The target is rubrerythrin from Mahella, possibly a single domain of it.

Target sequence: MELDQINELEALRIAVEIEENGYEFYTKAIEMVSDIEVKALFQRLAREEKAHAARFQAIYDKYLADNPAGSDEYIYDPEVSSYLKAISMSAVFPPVGEIDDVVEQVADIYDVLDLALQVEKDSILYYSELAAHAKNPAAKSAFSALISEERKHVIDIQRLLDLLDTDSI

Starting minibinder sequence: SSKEIRRFLRAFRIRWRTPRYGEKFSIPLRARFSFLAAESSDPELRRMLEKMAARLSSPEGAEELKRFLDELFATGGTVEEFIAFLR

The predicted pose of the binder on its target:
Amino acid sequence: MELDQINELEALRIAVEIEENGYEFYTKAIEMVSDIEVKALFQRLAREEKAHAARFQAIYDKYLADNPAGSDEYIYDPEVSSYLKAISMSAVFPPVGEIDDVVEQVADIYDVLDLALQVEKDSILYYSELAAHAKNPAAKSAFSALISEERKHVIDIQRLLDLLDTDSI
Amino acid sequence: SSKEIRRFLRAFRIRWRTPRYGEKFSIPLRARFSFLAAESSDPELRRMLEKMAARLSSPEGAEELKRFLDELFATGGTVEEFIAFLR
């Protein structure tokens, strides 16, 4: 992975987009399920994704205020932006404008949970790569904290998948 | 197990078919498969993920994998076809 093609300000901006896309995904996923335990999980995950987006936004805003030149975030660098966006958008939650396309392919509750599980694991990979390379201490701490949170999401989703499989006699 | 492979393929198919720039072989797909293999407790799924990651070590292997996945998901291919290709 060529992480030297990005800067931390761009990584923070993309992290906000990932978490906002996660909020939209789980908000839509609530509408697609009737199981009360799965719906409650998705409601909690939506709230947590929104909180994560707000957390990254605050770090982004402080980083920009501390570095008023802000040059990298306001200067379009298509190679860096495209590389990081390609990693984040294809590895994690679908973009907001494409959620309906994803919903059309979902046939049942297992599709939604399997997709959620896979995208949560992808976010762990993404934040693990960023935490390993981050130089700003607040950014590094935030990426590391999110790894722990996303692992809890994986555990919770996996538990519901296992319960549903056991209950299908 | 074929259940765990089916779970992976179900989600991966949806993502593979989602229209986005570069999405089918976006970087770092090799790293993603290696990571998912390390996270998997199912030995059969782990092996399949490792083989996909290994295919992505070369441009030729990556192109073969891409063509196979395009066809598999376009024709509604089976877990057995997926396993046979990676054998």

All structures and binding effects described here are predicted by computation, not measured.

The first candidate changes Ser26 to Thr and Arg32 to Leu, both in the binder's second helix. In a word, its predicted binding is worse than that of the parent, the best design so far. Neither serine nor threonine at position 26 keeps a steady hold on the target. Arg32 forms a salt bridge with the target's Asp122, whereas leucine rests against the target's Ala91. Leaving the carboxylate without this polar partner may be the cost, although the mutations are not tested separately.

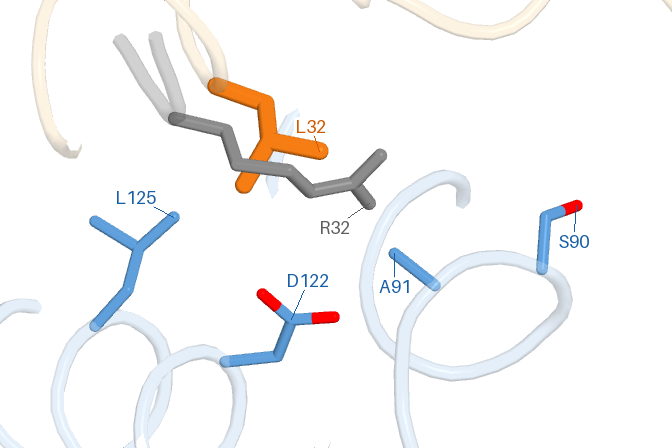
Arg32 to Leu near the target's Ala91 and Asp122, with the old side chain in gray, the new one in orange and target residues in blue. In every panel, a dashed line is a polar contact in that particular model; the discussion ignores those that don't recur across predictions.

Arg7 to Lys in the first helix, paired with Ala31 to Met in the second, is predicted to be unfavorable. Arg7 lies against the target's Asp114 and forms salt bridges with its Asp162 and Asp165. Lysine keeps the charge but only grazes the target, perhaps because it lacks arginine's reach and broad hydrogen-bonding head. Met31 gains contact with the target's Tyr83, but the pair is still a net loss.

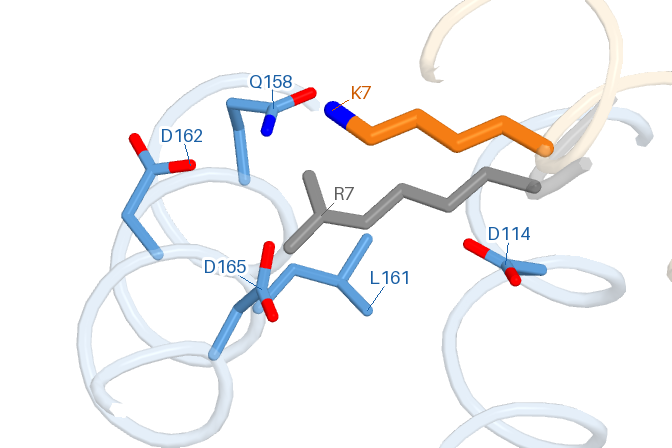
Arg7 to Lys beside the target's Asp114, Gln158, Asp162 and Asp165.

The variant with Arg32 to Ser alone outperforms the parent in predicted binding. The salt bridge to the target's Asp122 gives way to a hydrogen bond from the serine hydroxyl, and the binder's Arg7 now pairs with the target's Asp114 in place of Asp162. Taken with the leucine result, this suggests that position 32 benefits from a small polar partner for Asp122 and needs no positive charge. Ser32 is carried forward in the new parent.

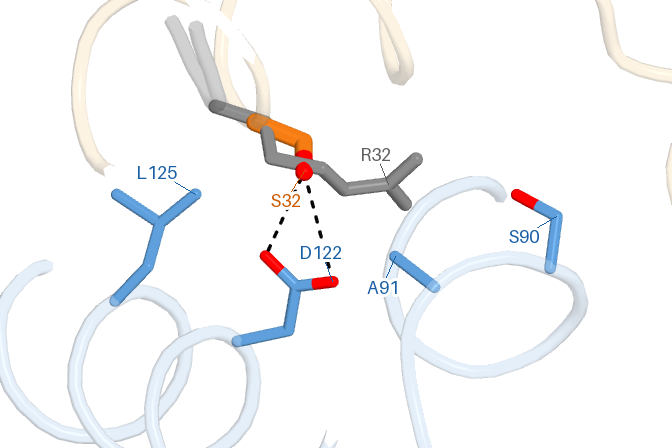
Arg32 to Ser near the target's Ser90, Ala91, Asp122 and Leu125.

With Phe12 to Tyr in the first helix and Ala31 to Leu in the second, the design is expected to be a far inferior binder. No reliable bound arrangement emerges. In the parent, Phe12 only brushes the target's Gln118, while Ala31 sits against its Tyr83. A branched leucine could crowd that spot, or the added hydroxyl could disturb the binder's own packing, but the two effects cannot be separated.

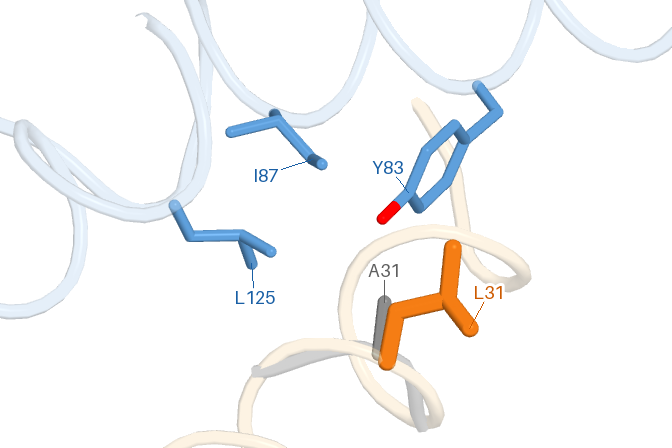
Ala31 to Leu, with the variant laid onto the parent's pose near the target's Tyr83, Ile87 and Leu125.

Relative to the parent, Arg20 to Lys, in the loop between the binder's first two helices, is predicted to bind worse. Both side chains lie against the target's Glu98, but only arginine forms a salt bridge with it. The binder's Phe8 also loses its backbone hydrogen bond to the target's Gln118. Retaining the charge is apparently not enough to retain the geometry.

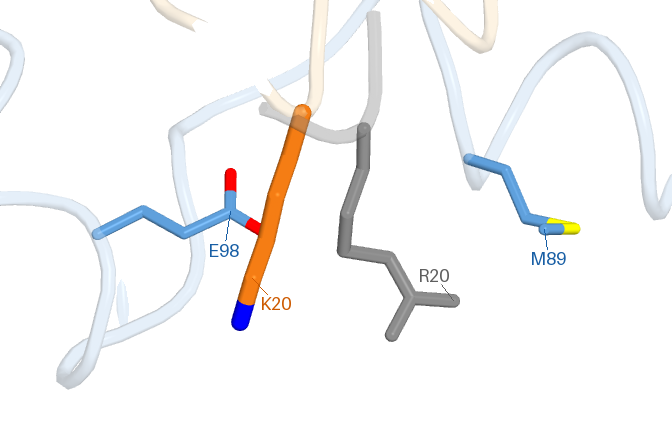
Arg20 to Lys beside the target's Met89 and Glu98.

For Arg7 to Glu, predicted binding deteriorates sharply, and the model cannot place the binder with confidence. The parent's arginine forms salt bridges with the target's Asp114 and Asp165. Glutamate would remove these and bring a negative charge to an acidic patch, so repulsion is a likely explanation.

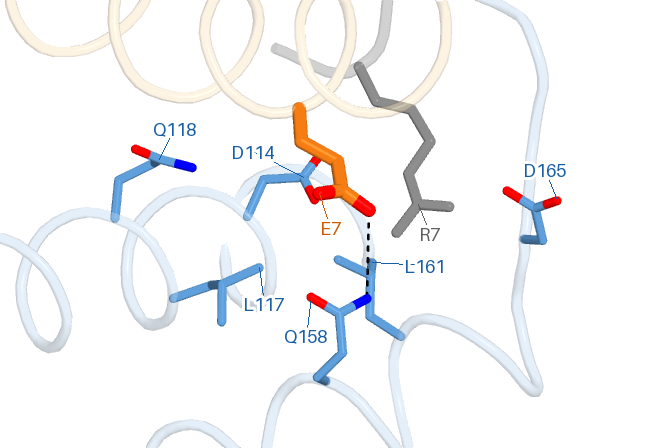
Arg7 to Glu near the target's Asp114, Leu161 and Asp165.

For Arg17 to Ile together with Pro28 to Lys, the predicted verdict is much worse. Arg17, at the end of the binder's first helix, hydrogen-bonds to the target's Gln105, which an isoleucine side chain cannot do. Pro28, in the second helix, nestles against the target's Ala86 and Ile87, a nonpolar surface that seems ill suited to a long, charged lysine. The candidate has no dependable docked structure, and either mutation could be responsible.

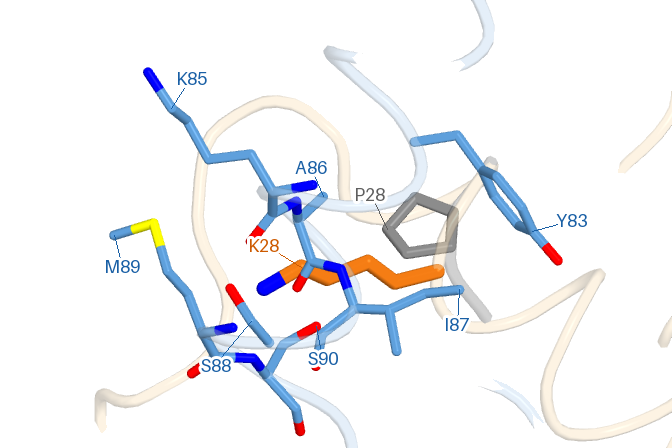
Pro28 to Lys, with the variant laid onto the parent's pose near the target's Tyr83, Ala86 and Ile87.

Combining Phe12 to Met with Tyr21 to Phe is computed to be strongly unfavorable. Met12 loses even the glancing contact that phenylalanine has with the target's Gln118, and the backbone hydrogen bond between the binder's Phe8 and that glutamine disappears. In the binder's loop, Phe21 lies against the target's Ser90 just as tyrosine does, though without a hydroxyl. These modest local changes do not readily explain so large a drop.

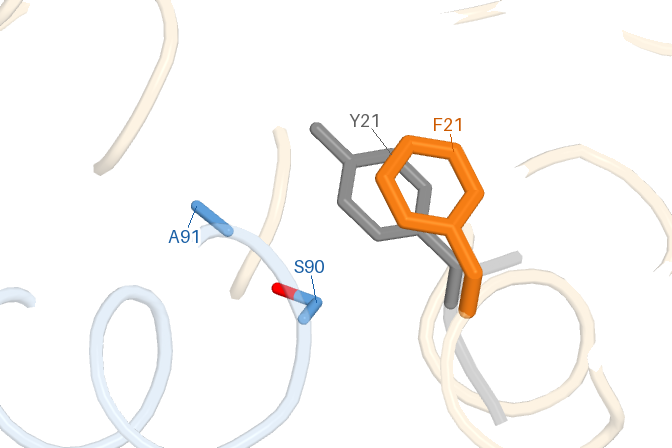
Tyr21 to Phe beside the target's Ser90 and Ala91.

The variant carrying Ile14 to Ser and Lys24 to Ser falls far short of the parent in predicted binding, with no trustworthy complex. Ile14, in the first helix, fits against the target's Val102, Gln105, Val106 and Asp111, and Lys24, in the loop, lies along its Met89. Serine is too short to cover either surface as well, so the loss of packing plausibly accounts for the result.

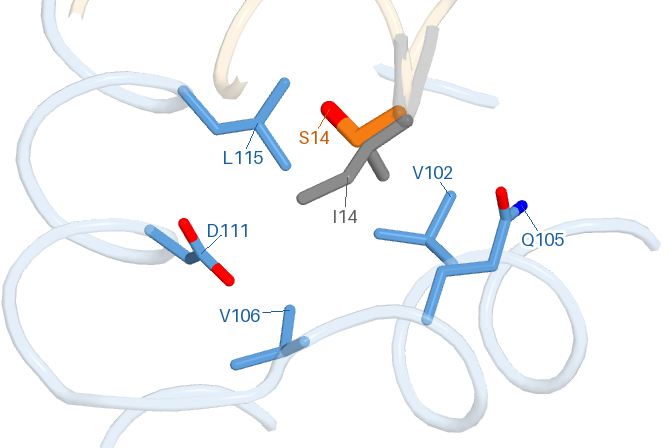
Ile14 to Ser, with the variant laid onto the parent's pose near the target's Val102, Gln105, Val106 and Asp111.

With Leu36 to Ala and Glu39 to Thr installed in the second helix, the model expects a much poorer binder. Both original side chains lean on the target's Lys121, and Glu39 also forms a salt bridge with its Arg151. Ala36 makes no lasting contact, while Thr39 touches the target's Leu125 instead. This stretch appears to need side chains long enough to reach across the interface.

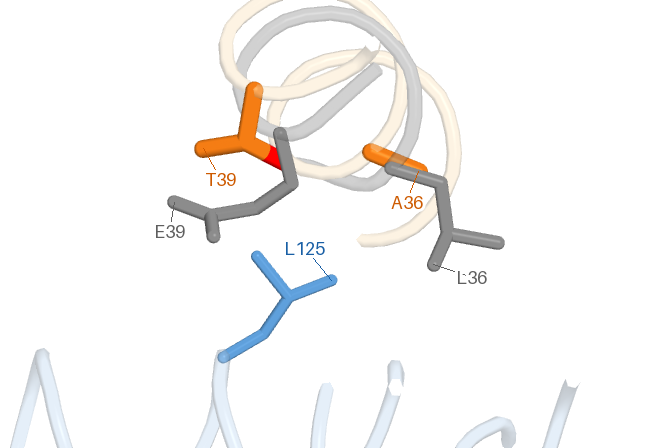
Glu39 to Thr and Leu36 to Ala near the target's Leu125, with the old binder laid onto the new pose.

Compared with the parent, Phe12 to Met on its own is predicted to bind worse. Methionine again has no steady contact with the target, and the binder's Phe8 and Arg15 both lose interactions with the target's Gln118. Phe12 may therefore act indirectly, by holding the first helix in position. The drop is smaller than when Tyr21 to Phe accompanies it, which suggests that removing the tyrosine hydroxyl carries a cost of its own.

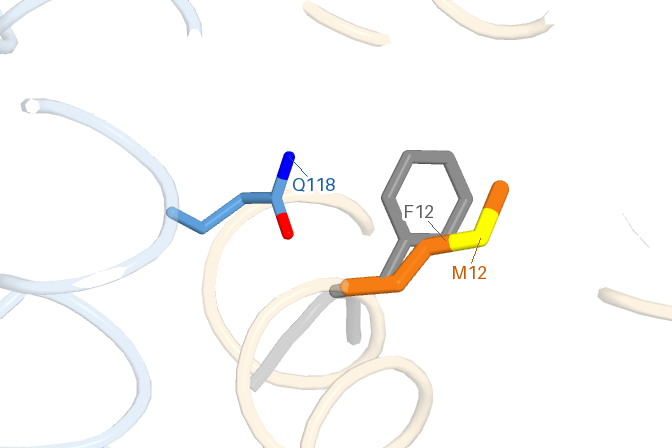
Phe12 to Met near the target's Gln118.

For Phe8 to Tyr in the first helix with Pro28 to Ala in the second, predicted binding improves. Tyr8 preserves both the packing and the backbone hydrogen bond with the target's Gln118. Ala28 still touches the target's Ala86 but no longer its Ile87. Elsewhere, the binder's Arg15 gains a hydrogen bond to the backbone of the target's Ser90, while the binder's Glu4 comes close to the like-charged Asp165 of the target. The contacts do not show which mutation helps, and both pass into the new parent.

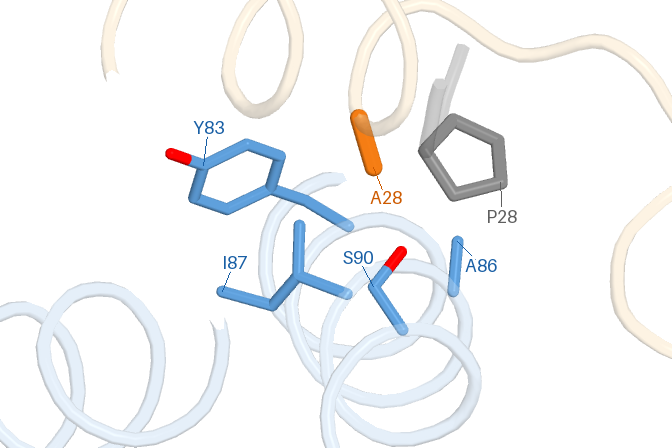
Pro28 to Ala beside the target's Tyr83, Ala86, Ile87 and Ser90.

The prediction for Phe12 to Asn with Arg15 to Gln, both in the first helix, can be summed up as far worse. The binder finds no convincing placement. In the parent, Arg15 lies across the target's Leu115, Gln118 and Val119, hydrogen-bonds to its Gln118 and Ser90 backbone, and forms a salt bridge with its Asp122. A shorter, neutral glutamine is unlikely to reproduce this network, although losing the ring at position 12 may also contribute.

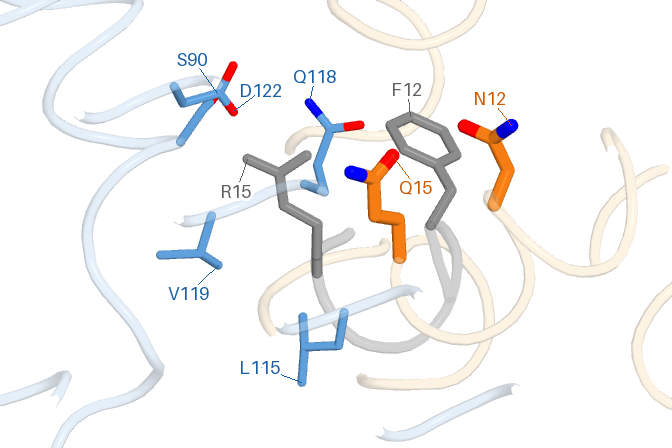
Arg15 to Gln and Phe12 to Asn near the target's Ser90, Leu115, Gln118, Val119 and Asp122.

Ala28 to Pro, a reversion, together with Leu36 to Gln is predicted to be favorable. Proline touches the target's Ala86, as alanine does. Gln36 keeps leucine's contact with the target's Lys121 and adds hydrogen bonds to its Asp122 and the backbone of its Gln118. The close approach of the binder's Glu4 to the target's Asp165 also disappears. An amide seems well matched to this polar surface, though its effect is not isolated from the reversion. This candidate becomes the parent.

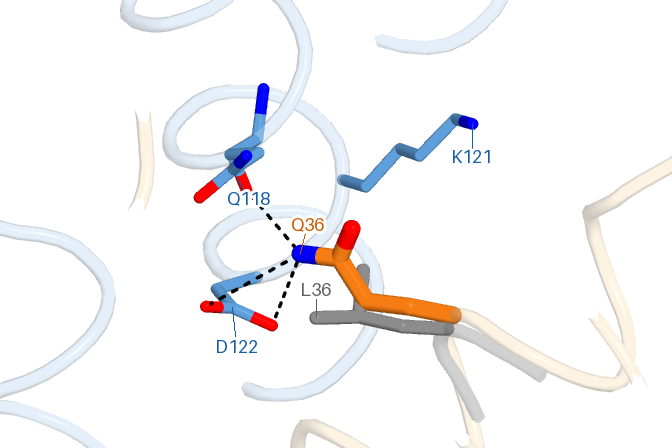
Leu36 to Gln beside the target's Gln118, Lys121 and Asp122.

The variant with Ala11 to Ile in the first helix and Glu39 to Tyr in the second underperforms the parent by a wide margin in predicted binding. Ala11 sits against the target's Asp114 and Leu115, and isoleucine extends the contact to its Asp111 and Gln118, while the binder's Arg7 stops packing against Asp114. Tyr39 reaches the target's Val154 but reduces the salt bridge with its Arg151 to a hydrogen bond. Broader contact is no advantage here, possibly because it buries acidic groups under hydrocarbon and sacrifices a charge pair.

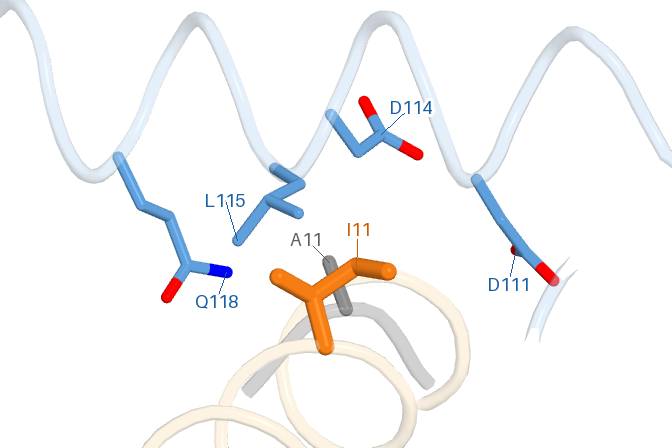
Ala11 to Ile among the target's Asp111, Asp114, Leu115 and Gln118.

With Phe12 to Met installed in the current parent, the design is expected to be an inferior binder. Methionine, like phenylalanine, only skims the target's Gln118. The binder's Arg7 gains contact with the target's Leu161 and gives up its salt bridge with Asp114. This is again consistent with an indirect, structural role for Phe12.

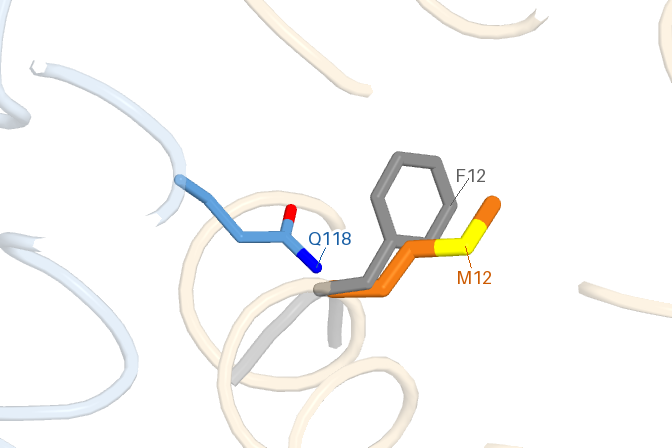
Phe12 to Met in the Gln36-containing parent, near the target's Gln118.

Relative to the parent, Tyr8 to Arg with Arg10 to Phe is predicted to bind much worse, and no credible complex is obtained. Both positions lie in the first helix, where Tyr8 rests on the target's Gln118 and Arg10 forms salt bridges with its Asp108 and Asp111. Phenylalanine cannot pair with these acids, and arginine at position 8 would put a positive charge near the target's Lys121. Either could undermine the interface.

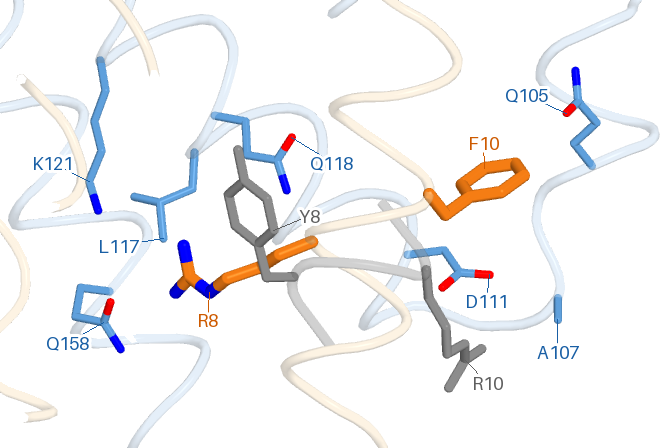
Arg10 to Phe and Tyr8 to Arg, with the variant laid onto the parent's pose near the target's Asp111, Gln118 and Lys121.

The best design overall carries Phe8 to Tyr, Arg32 to Ser and Leu36 to Gln, with the original Pro28 restored. It is predicted to bind far better than the starting design, through a confidently modelled interface.

Final sequence: SSKEIRRYLRAFRIRWRTPRYGEKFSIPLRASFSFQAAESSDPELRRMLEKMAARLSSPEGAEELKRFLDELFATGGTVEEFIAFLR

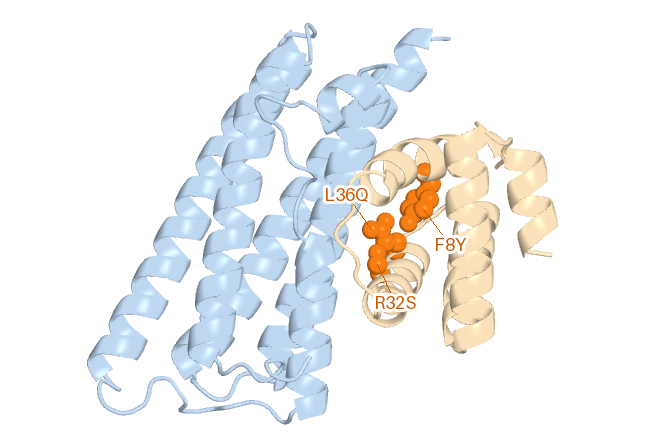
The final complex, with the target in pale blue, the binder in pale orange and the side chains that differ from the start as orange spheres.

Against this target, the predictions favor a first helix that presents arginines to an acidic surface: the binder's Arg7 to the target's Asp114 and Asp165, Arg10 to its Asp108 and Asp111, and Arg15 to its Asp122. Between them, the best design has an aromatic ring at position 8, a small alanine at 11 and a bulky isoleucine at 14, with Phe12 apparently providing support. In the binder's loop, Arg20 and Tyr21 are worth keeping. On the second helix, the predictions favor compact residues at 28 and 31, Phe35 against the target's Ile124 and Leu125, neutral hydrogen-bond donors at 32 and 36 for its Asp122, and Glu39 opposite its Arg151. They disfavor an acid at position 7, lysine as a stand-in for these arginines, and replacement of Phe12. Judging from paired mutations, they also argue against enlarging the closely packed alanines or shortening the side chains that span the interface at positions 14, 15, 36 and 39.